User: The target is a DUF2812 domain-containing protein from Clostridia.

Target sequence: MRFTAHRVFFVWDFEEEEKWINEMAAKGMNLQGIGFCKYVFEEGTPGEYRYHLEWLRNRPNHPESVSYIRFLEETGAEHVGSFKNWIYLRKKKRGWRFRPVLRPGFAHRSF

Starting minibinder: NLEDKAKRLIDYMERNGFKFEYTEEEIIEFFLKVGVEDVSDDEFDENLEDIAIGFEEFLKRIRKEREKKQ

The two are predicted to dock like this:
Amino acid sequence: MRFTAHRVFFVWDFEEEEKWINEMAAKGMNLQGIGFCKYVFEEGTPGEYRYHLEWLRNRPNHPESVSYIRFLEETGAEHVGSFKNWIYLRKKKRGWRFRPVLRPGFAHRSF
Amino acid sequence: NLEDKAKRLIDYMERNGFKFEYTEEEIIEFFLKVGVEDVSDDEFDENLEDIAIGFEEFLKRIRKEREKKQ
């Protein structure tokens, strides 16, 4: 089931925005998309996803940003959406849960 | 450009039954604080409903904060 919430965060409130998105995810309300003051959630498993907001030097449609986002997607991140220079990313906690046997020298570094 | 966007939002809200009190100054404050200045006219117009709902939520927040300062 999907539902929409409208909530306003000012341009300096990105840490509170990220915290709120992760609080919703912990309740099983997983962010699927964003718009203007608009957050689209889908019901799912509590704690399945961890969310990260990242400021990009260039807008998300800039070639360097596109390349960076593709790199992140290759490492298992999902690009949920963007607003201005912010990108909204998520990973499945189970999908990024570390298995040291495979690559011990690169362990557990993720957003 | 912000004044033109404000007029389009006002027109949209009046035509679509938004019944709350506001001023143009409050709209401009909203636009600046959420970062509307970089949004194209087409993107703005496509999202007017969400922007109007967001503006109402902004006003509730700002008015509540100003009441606490008094």
């Amino acid at each position: 089931m999907r539902f929409t919430a409208h909530r306003v965060f000012f341009v300096w409130d990105f840490e509170e925005e990220e915290k709120w998105i992760n609080e919703m995810a912990a309740k099983g309300m997983n962010l699927q998309g964003i718009g203007f003051c608009k957050y689209v959630f889908e019901e799912g498993t509590p704690g399945e996803y961890r969310y990260h907001l990242e400021w990009l030097r260039n807008r998300p449609n800039h070639p360097e940003s596109v390349s960076y986002i593709r790199f992140l997607e290759e490492t298992g991140a999902e690009h949920v959406g963007s607003f201005k220079n912010w990108i909204y990313l998520r990973k499945k906690k189970r999908g990024w849960r570390f298995r040291p046997v495979l690559r011990p020298g690169f362990a557990h570094r993720s957003f | 450009n912000l004044e033109d966007k404000a007029k389009r939002l006002i027109d949209y809200m009046e035509r679509n039954g938004f019944k709350f009190e506001y001023t143009e100054e409050e709209i401009i404050e909203f636009f600046l604080k959420v970062g509307v200045e970089d949004v194209s006219d087409d993107e703005f117009d496509e999202n007017l409903e969400d922007i109007a709902i967001g503006f109402e939520e902004f006003l509730k927040r700002i008015r509540k904060e100003r009441e606490k300062k008094q």

Expert: All structures and binding effects here are computed rather than measured, so they may be mistaken.

User: The binder's R61, in helix 3, hydrogen-bonds to the target's V8 backbone, rests against F10 and forms a salt bridge with D13. How does R61I change binding?

Expert: It is predicted to boost binding, so R61I joins the template. Isoleucine gives up arginine's contacts and packs against the target's V8. A compact nonpolar side chain may suit this hydrophobic spot better than a long, charged one.

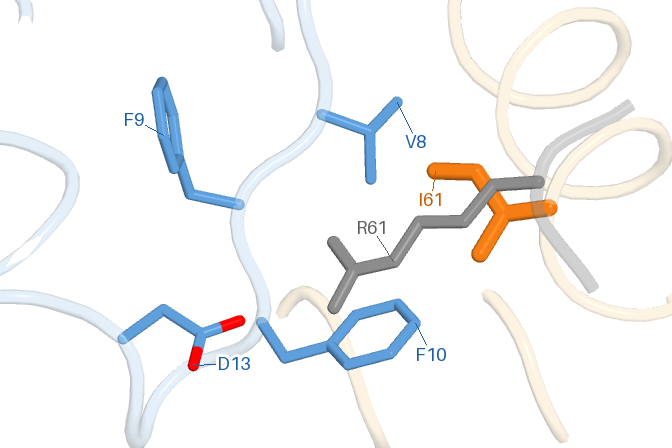
R61I near the target's V8, F9, F10 and D13, with the old side chain gray, the new one orange and target residues blue. In every panel, a dashed line is a polar contact in that particular model; a bond that most other predictions lack is treated as absent in the text.

User: The binder's D50, in helix 3, lies against the target's H6 and K38, with a hydrogen bond to the first and a salt bridge to the second. Which way does D50Y shift affinity?

Expert: Downward; predicted affinity drops sharply, and the template stays. No reliable bound arrangement emerges. Tyrosine lacks the charge to pair with the target's K38, and its ring may be too bulky here.

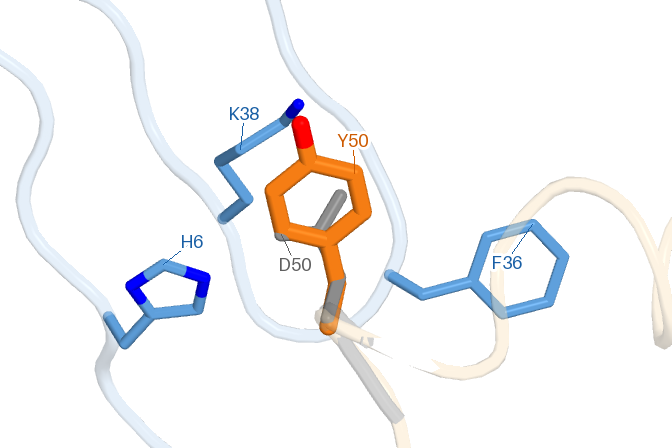
D50Y overlaid on the template's pose, with the target's H6, F36 and K38.

User: What's the verdict on D50T, which puts a small polar residue in place of that same partner of the target's H6 and K38?

Expert: Unfavorable: much weaker predicted binding. The binder cannot be placed with confidence. Threonine can hydrogen-bond, but its neutral hydroxyl is probably no substitute for a carboxylate.

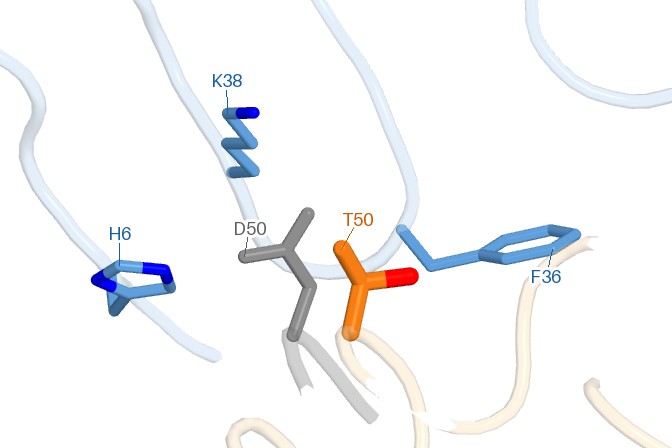
D50T beside the target's H6, F36 and K38.

User: In helix 2, the binder's K33 lies against the target's F10 and W12 and shares a backbone-to-backbone hydrogen bond with V11. Would K33R make a stronger or weaker binder?

Expert: Weaker than the template, by prediction. Arginine keeps those contacts, so the cause may lie elsewhere. The binder's D38 loses its salt bridge to the target's K84, while binder V34 gains a backbone hydrogen bond there. Against the target's F36, binder F30 and V34 replace V39 and E43.

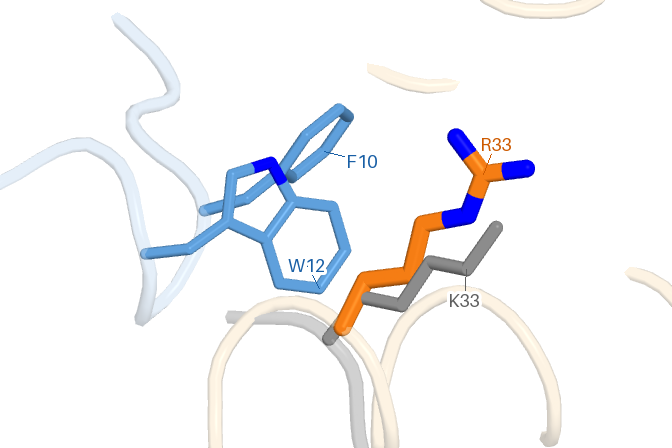
K33R with the target's F10 and W12.

User: D50E keeps the charge that the binder's aspartate presents to the target's H6 and K38. Is this version a better binder than the template?

Expert: No, it's predicted to be far poorer. Glutamate retains the hydrogen bond and salt bridge but no longer packs against H6, and the binder's E43 leaves the target's F36. Charge alone seems insufficient, as the extra methylene probably spoils a close fit.

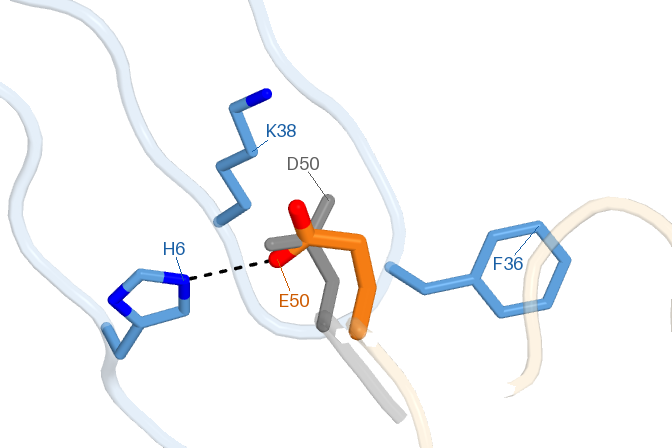
D50E beside the target's H6, F36 and K38.

User: How does K33L, replacing the binder's lysine alongside the target's F10, V11 and W12, change binding?

Expert: It is expected to erode binding. Leucine keeps F10 and makes a backbone hydrogen bond to the target's K84, but loses W12 and the V11 bond. The binder's I61 picks up F10, while its G35 and D38 let go of K84. Leucine may lack the reach to span both aromatic rings.

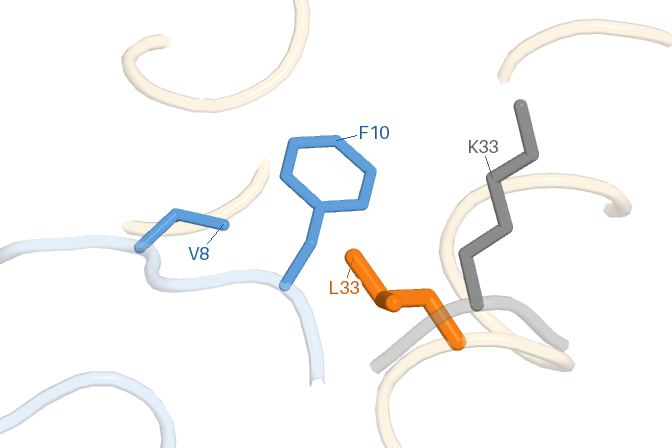
K33L with the target's V8 and F10, the earlier binder overlaid on the new pose.

User: The binder's E57, in helix 3, only grazes the target's H6 and V8. In which direction does E57R move affinity?

Expert: Neither; predicted affinity is about the same, and the template keeps E57. Arginine lies against H6 and hydrogen-bonds to its backbone, but the binder's I61 slips off the target's V8. The gain and loss may cancel.

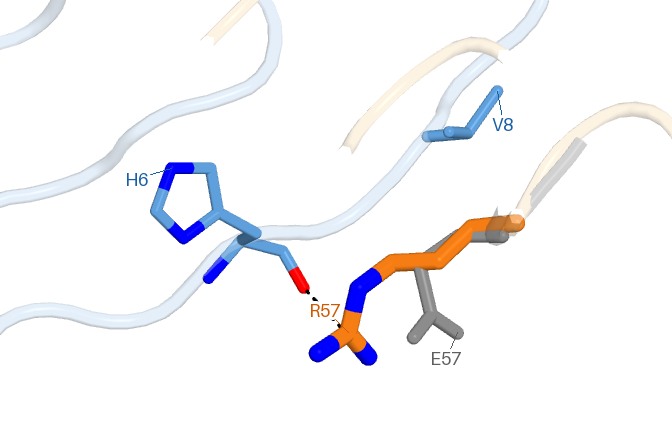
E57R near the target's H6 and V8.

User: The binder's loop residue G35 makes a backbone hydrogen bond to the target's K84. What's the verdict on G35Q?

Expert: Unfavorable: modelled binding is much weaker. Glutamine keeps that bond and contacts the target's V11, and binder V34 also bonds to K84. However, the binder's F58 and I61 lose the target's V8, and its E43 loses target F36. Making room for a side chain here may displace packing elsewhere.

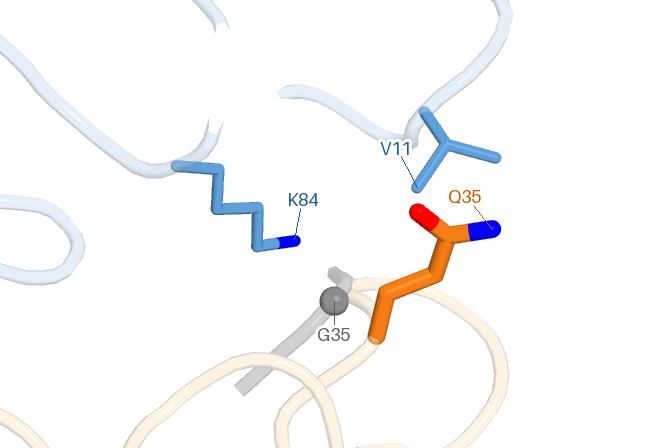
G35Q with the target's V11 and K84.

User: In the same loop, the binder's D38 rests against the target's K84 and forms a salt bridge with it. Would you call D38Y stronger or weaker?

Expert: Neither; predicted binding is comparable, so D38 stays. Tyrosine packs against the target's W55 and K84 and makes a backbone hydrogen bond to R59. Binder F30 moves from target C37 to F36, where binder V34 arrives and E43 departs, and V34 takes over G35's bond to K84. The new packing plausibly offsets the lost salt bridge.

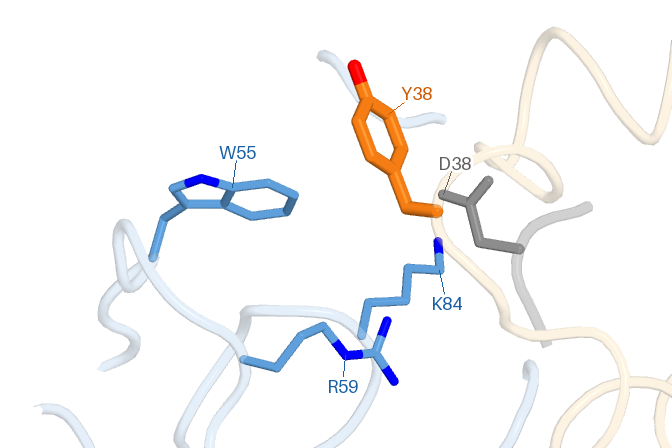
D38Y among the target's W55, R59 and K84.

User: K33Q puts a neutral polar residue where the binder's lysine meets the target's F10, V11 and W12. Does it bind better than the template?

Expert: No, it's a poorer binder in the predictions. Glutamine touches both rings but loses the V11 backbone bond. Binder I61 gains F10, while G35's bond and D38's packing with the target's K84 disappear. Arginine, leucine and glutamine all disturb that D38 contact, suggesting that lysine helps position the binder's loop.

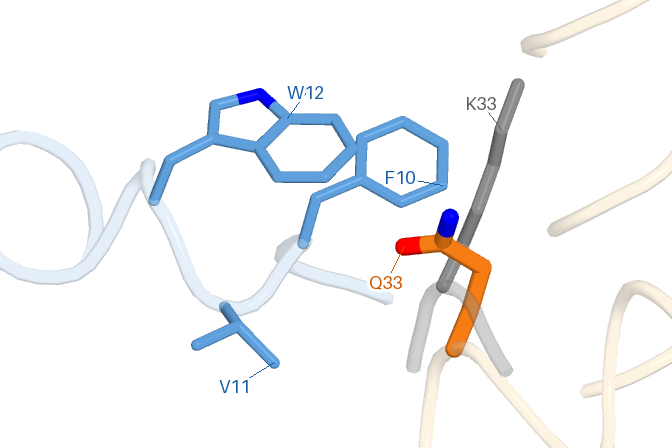
K33Q with the target's F10, V11 and W12.

User: What does D50Q do to binding, with an amide replacing the binder's carboxylate at the target's H6 and K38?

Expert: It erodes predicted binding severely, leaving no trustworthy pose to inspect. Glutamine is both longer than aspartate and uncharged, which fits the idea that this site needs short reach and negative charge together.

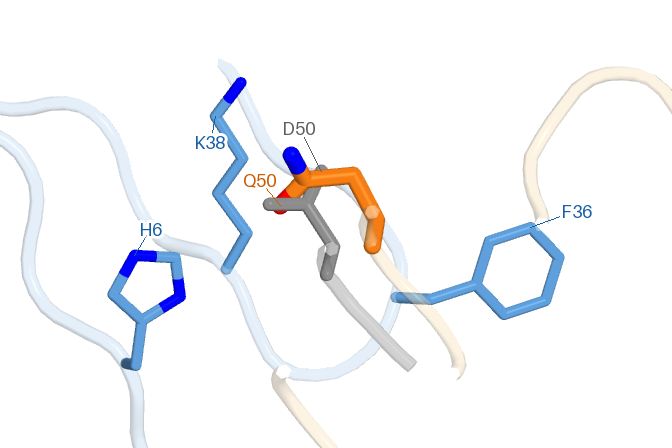
D50Q beside the target's H6, F36 and K38.

User: G35A adds just a methyl group to the binder's glycine, whose backbone bonds to the target's K84. Which way does affinity go?

Expert: Downward; computed affinity drops, though less than with glutamine. Alanine packs against K84 in place of the hydrogen bond. The loop may need glycine's small size or its unusual backbone freedom.

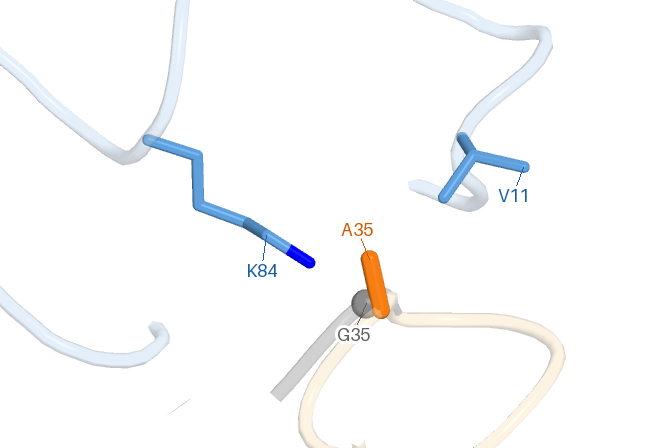
G35A with the target's V11 and K84.

User: The binder's F58, in helix 3, sits against the target's V8 and F10. What's the verdict on F58I?

Expert: Unfavorable: far weaker binding is predicted, and the binder's placement becomes uncertain. Isoleucine is still hydrophobic, but its shorter, branched shape probably cannot cover this patch as a flat ring does.

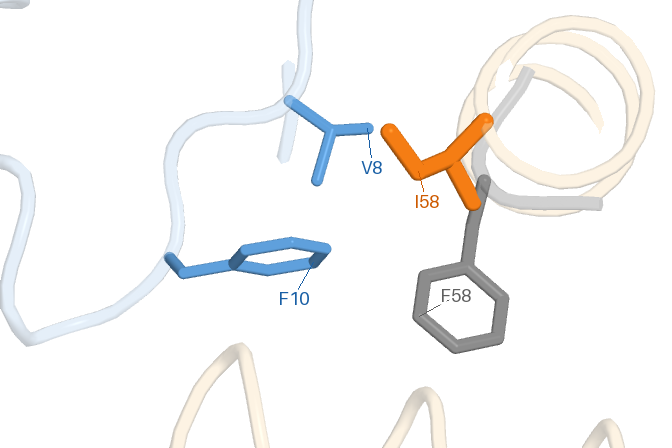
F58I near the target's V8 and F10.

User: The binder's N47, also in helix 3, leans on the target's F36. Would N47D be stronger or weaker?

Expert: Weaker, according to the prediction. Aspartate hardly reaches F36, and binder E43 also loses that ring, although binder F30 and V34 gain contact with it. A negative charge is probably less welcome than a neutral amide beside this nonpolar surface.

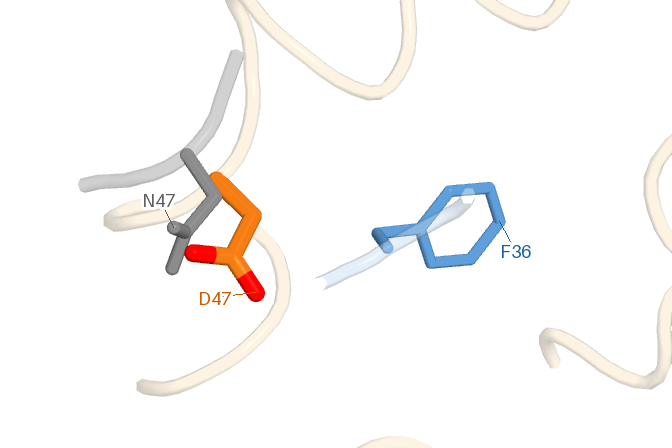
N47D next to the target's F36.

User: The binder's F30, in helix 2, contacts the target's C37. Is the F30L version a better binder than the template?

Expert: No, it's expected to be much poorer. Leucine loses C37 and merely brushes the target's V8. Binder V34 gains target F83, but binder K33 loses target V11 and W12, and binder D38 stops packing against target K84. The larger ring may brace this whole stretch of the interface.

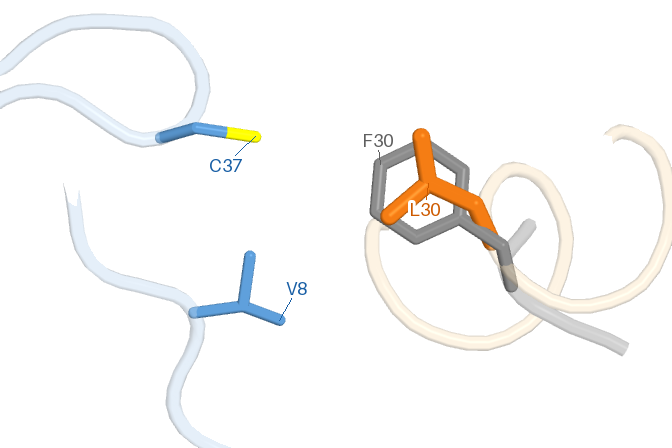
F30L with the target's V8 and C37.

User: The binder's G54, in helix 3, makes only faint contact with the target's V8 and C37. How does G54L change binding?

Expert: It greatly erodes predicted binding, and no dependable complex emerges. The helix probably passes too close to the target here to admit leucine. Faint contact at a glycine need not mean there is space to fill.

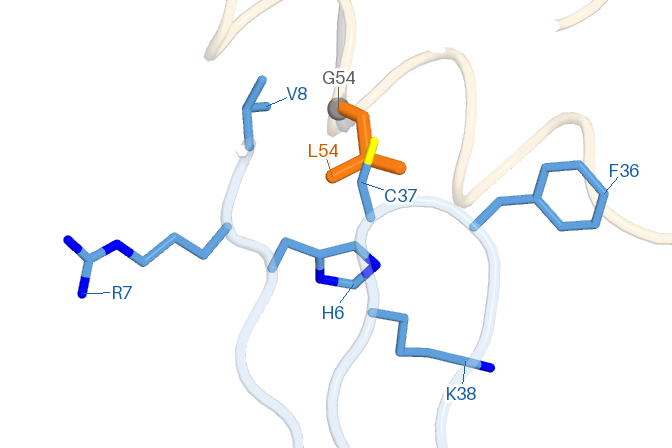
G54L overlaid on the template's pose, with the target's H6, R7, V8, F36, C37 and K38.

User: The binder's V34, in helix 2, lightly touches the target's V8, F9, F10, V11, C37 and F83. Which way does V34I shift affinity?

Expert: Downward; affinity is predicted to drop. Isoleucine skims the same residues except F10, and binder I61 loses its packing against target V8. The added carbon brings no firm contact and may crowd the site.

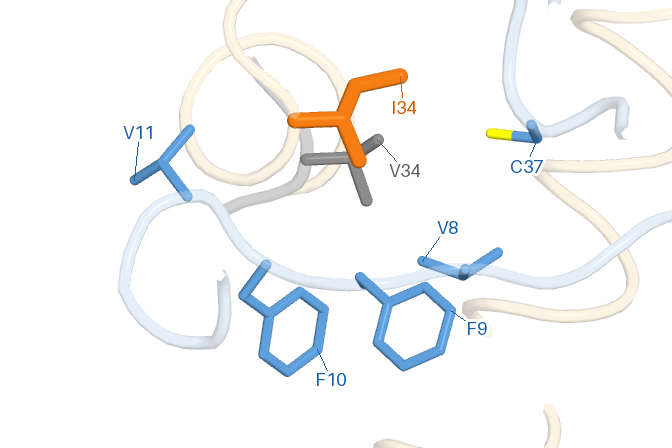
V34I among the target's V8, F9, F10, V11 and C37.

User: What's the verdict on V34T, which swaps a methyl for a hydroxyl on that binder valine near the target's V8 to V11, C37 and F83?

Expert: Favorable: stronger predicted binding, so V34T joins the template. Threonine still grazes V8 to V11 but no longer C37 or F83, and binder I61 again loses its packing against V8. These contacts don't explain the gain. Possibly a polar group of about valine's size suits the nearby backbone of the target's loop.

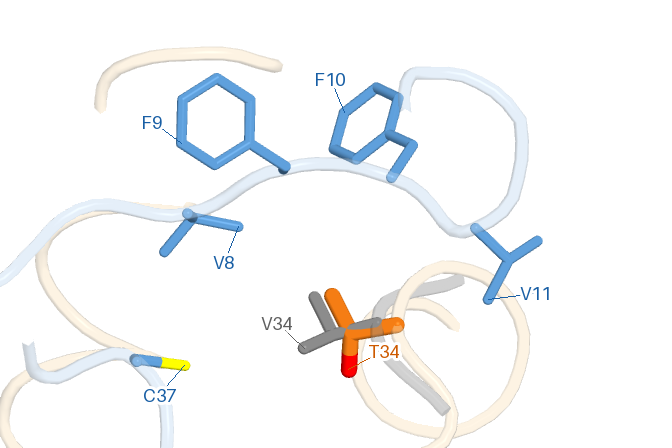
V34T among the target's V8, F9, F10, V11 and C37.

User: Which design is best overall, and what does this target want from a binder?

Expert: The best is R61I+V34T, predicted to bind far better than the starting design, with a confidently modelled interface.

Final sequence: NLEDKAKRLIDYMERNGFKFEYTEEEIIEFFLKTGVEDVSDDEFDENLEDIAIGFEEFLKIIRKEREKKQ

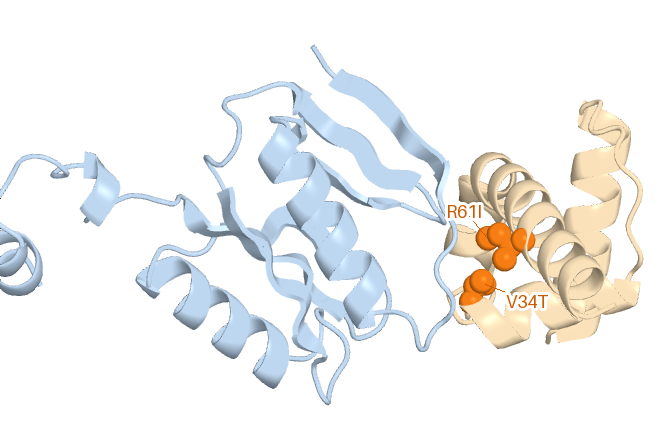
The final complex, with the target pale blue, the binder pale orange and the side chains changed by R61I+V34T as orange spheres.

The predictions favor a short, negative aspartate at binder position 50, facing the target's H6 and K38. They favor phenylalanine at binder positions 30 and 58, the first against the target's C37 and the second against its V8 and F10. Lysine at 33 spans the target's F10 and W12 while bonding to the V11 backbone. The target's F36 is surrounded by binder V36, V39, E43, N47, D50 and I51, with neutral asparagine preferred over aspartate at 47.

They also favor threonine at 34 and isoleucine over arginine at 61, although neither packs firmly against the target in the final design. Arginine at 57 and tyrosine at 38 are tolerated without benefit. The changes to avoid, on these predictions, are lengthening or neutralizing the binder's D50, trading F30 or F58 for smaller aliphatic residues, replacing K33, and adding bulk at positions 34, 35 or 54.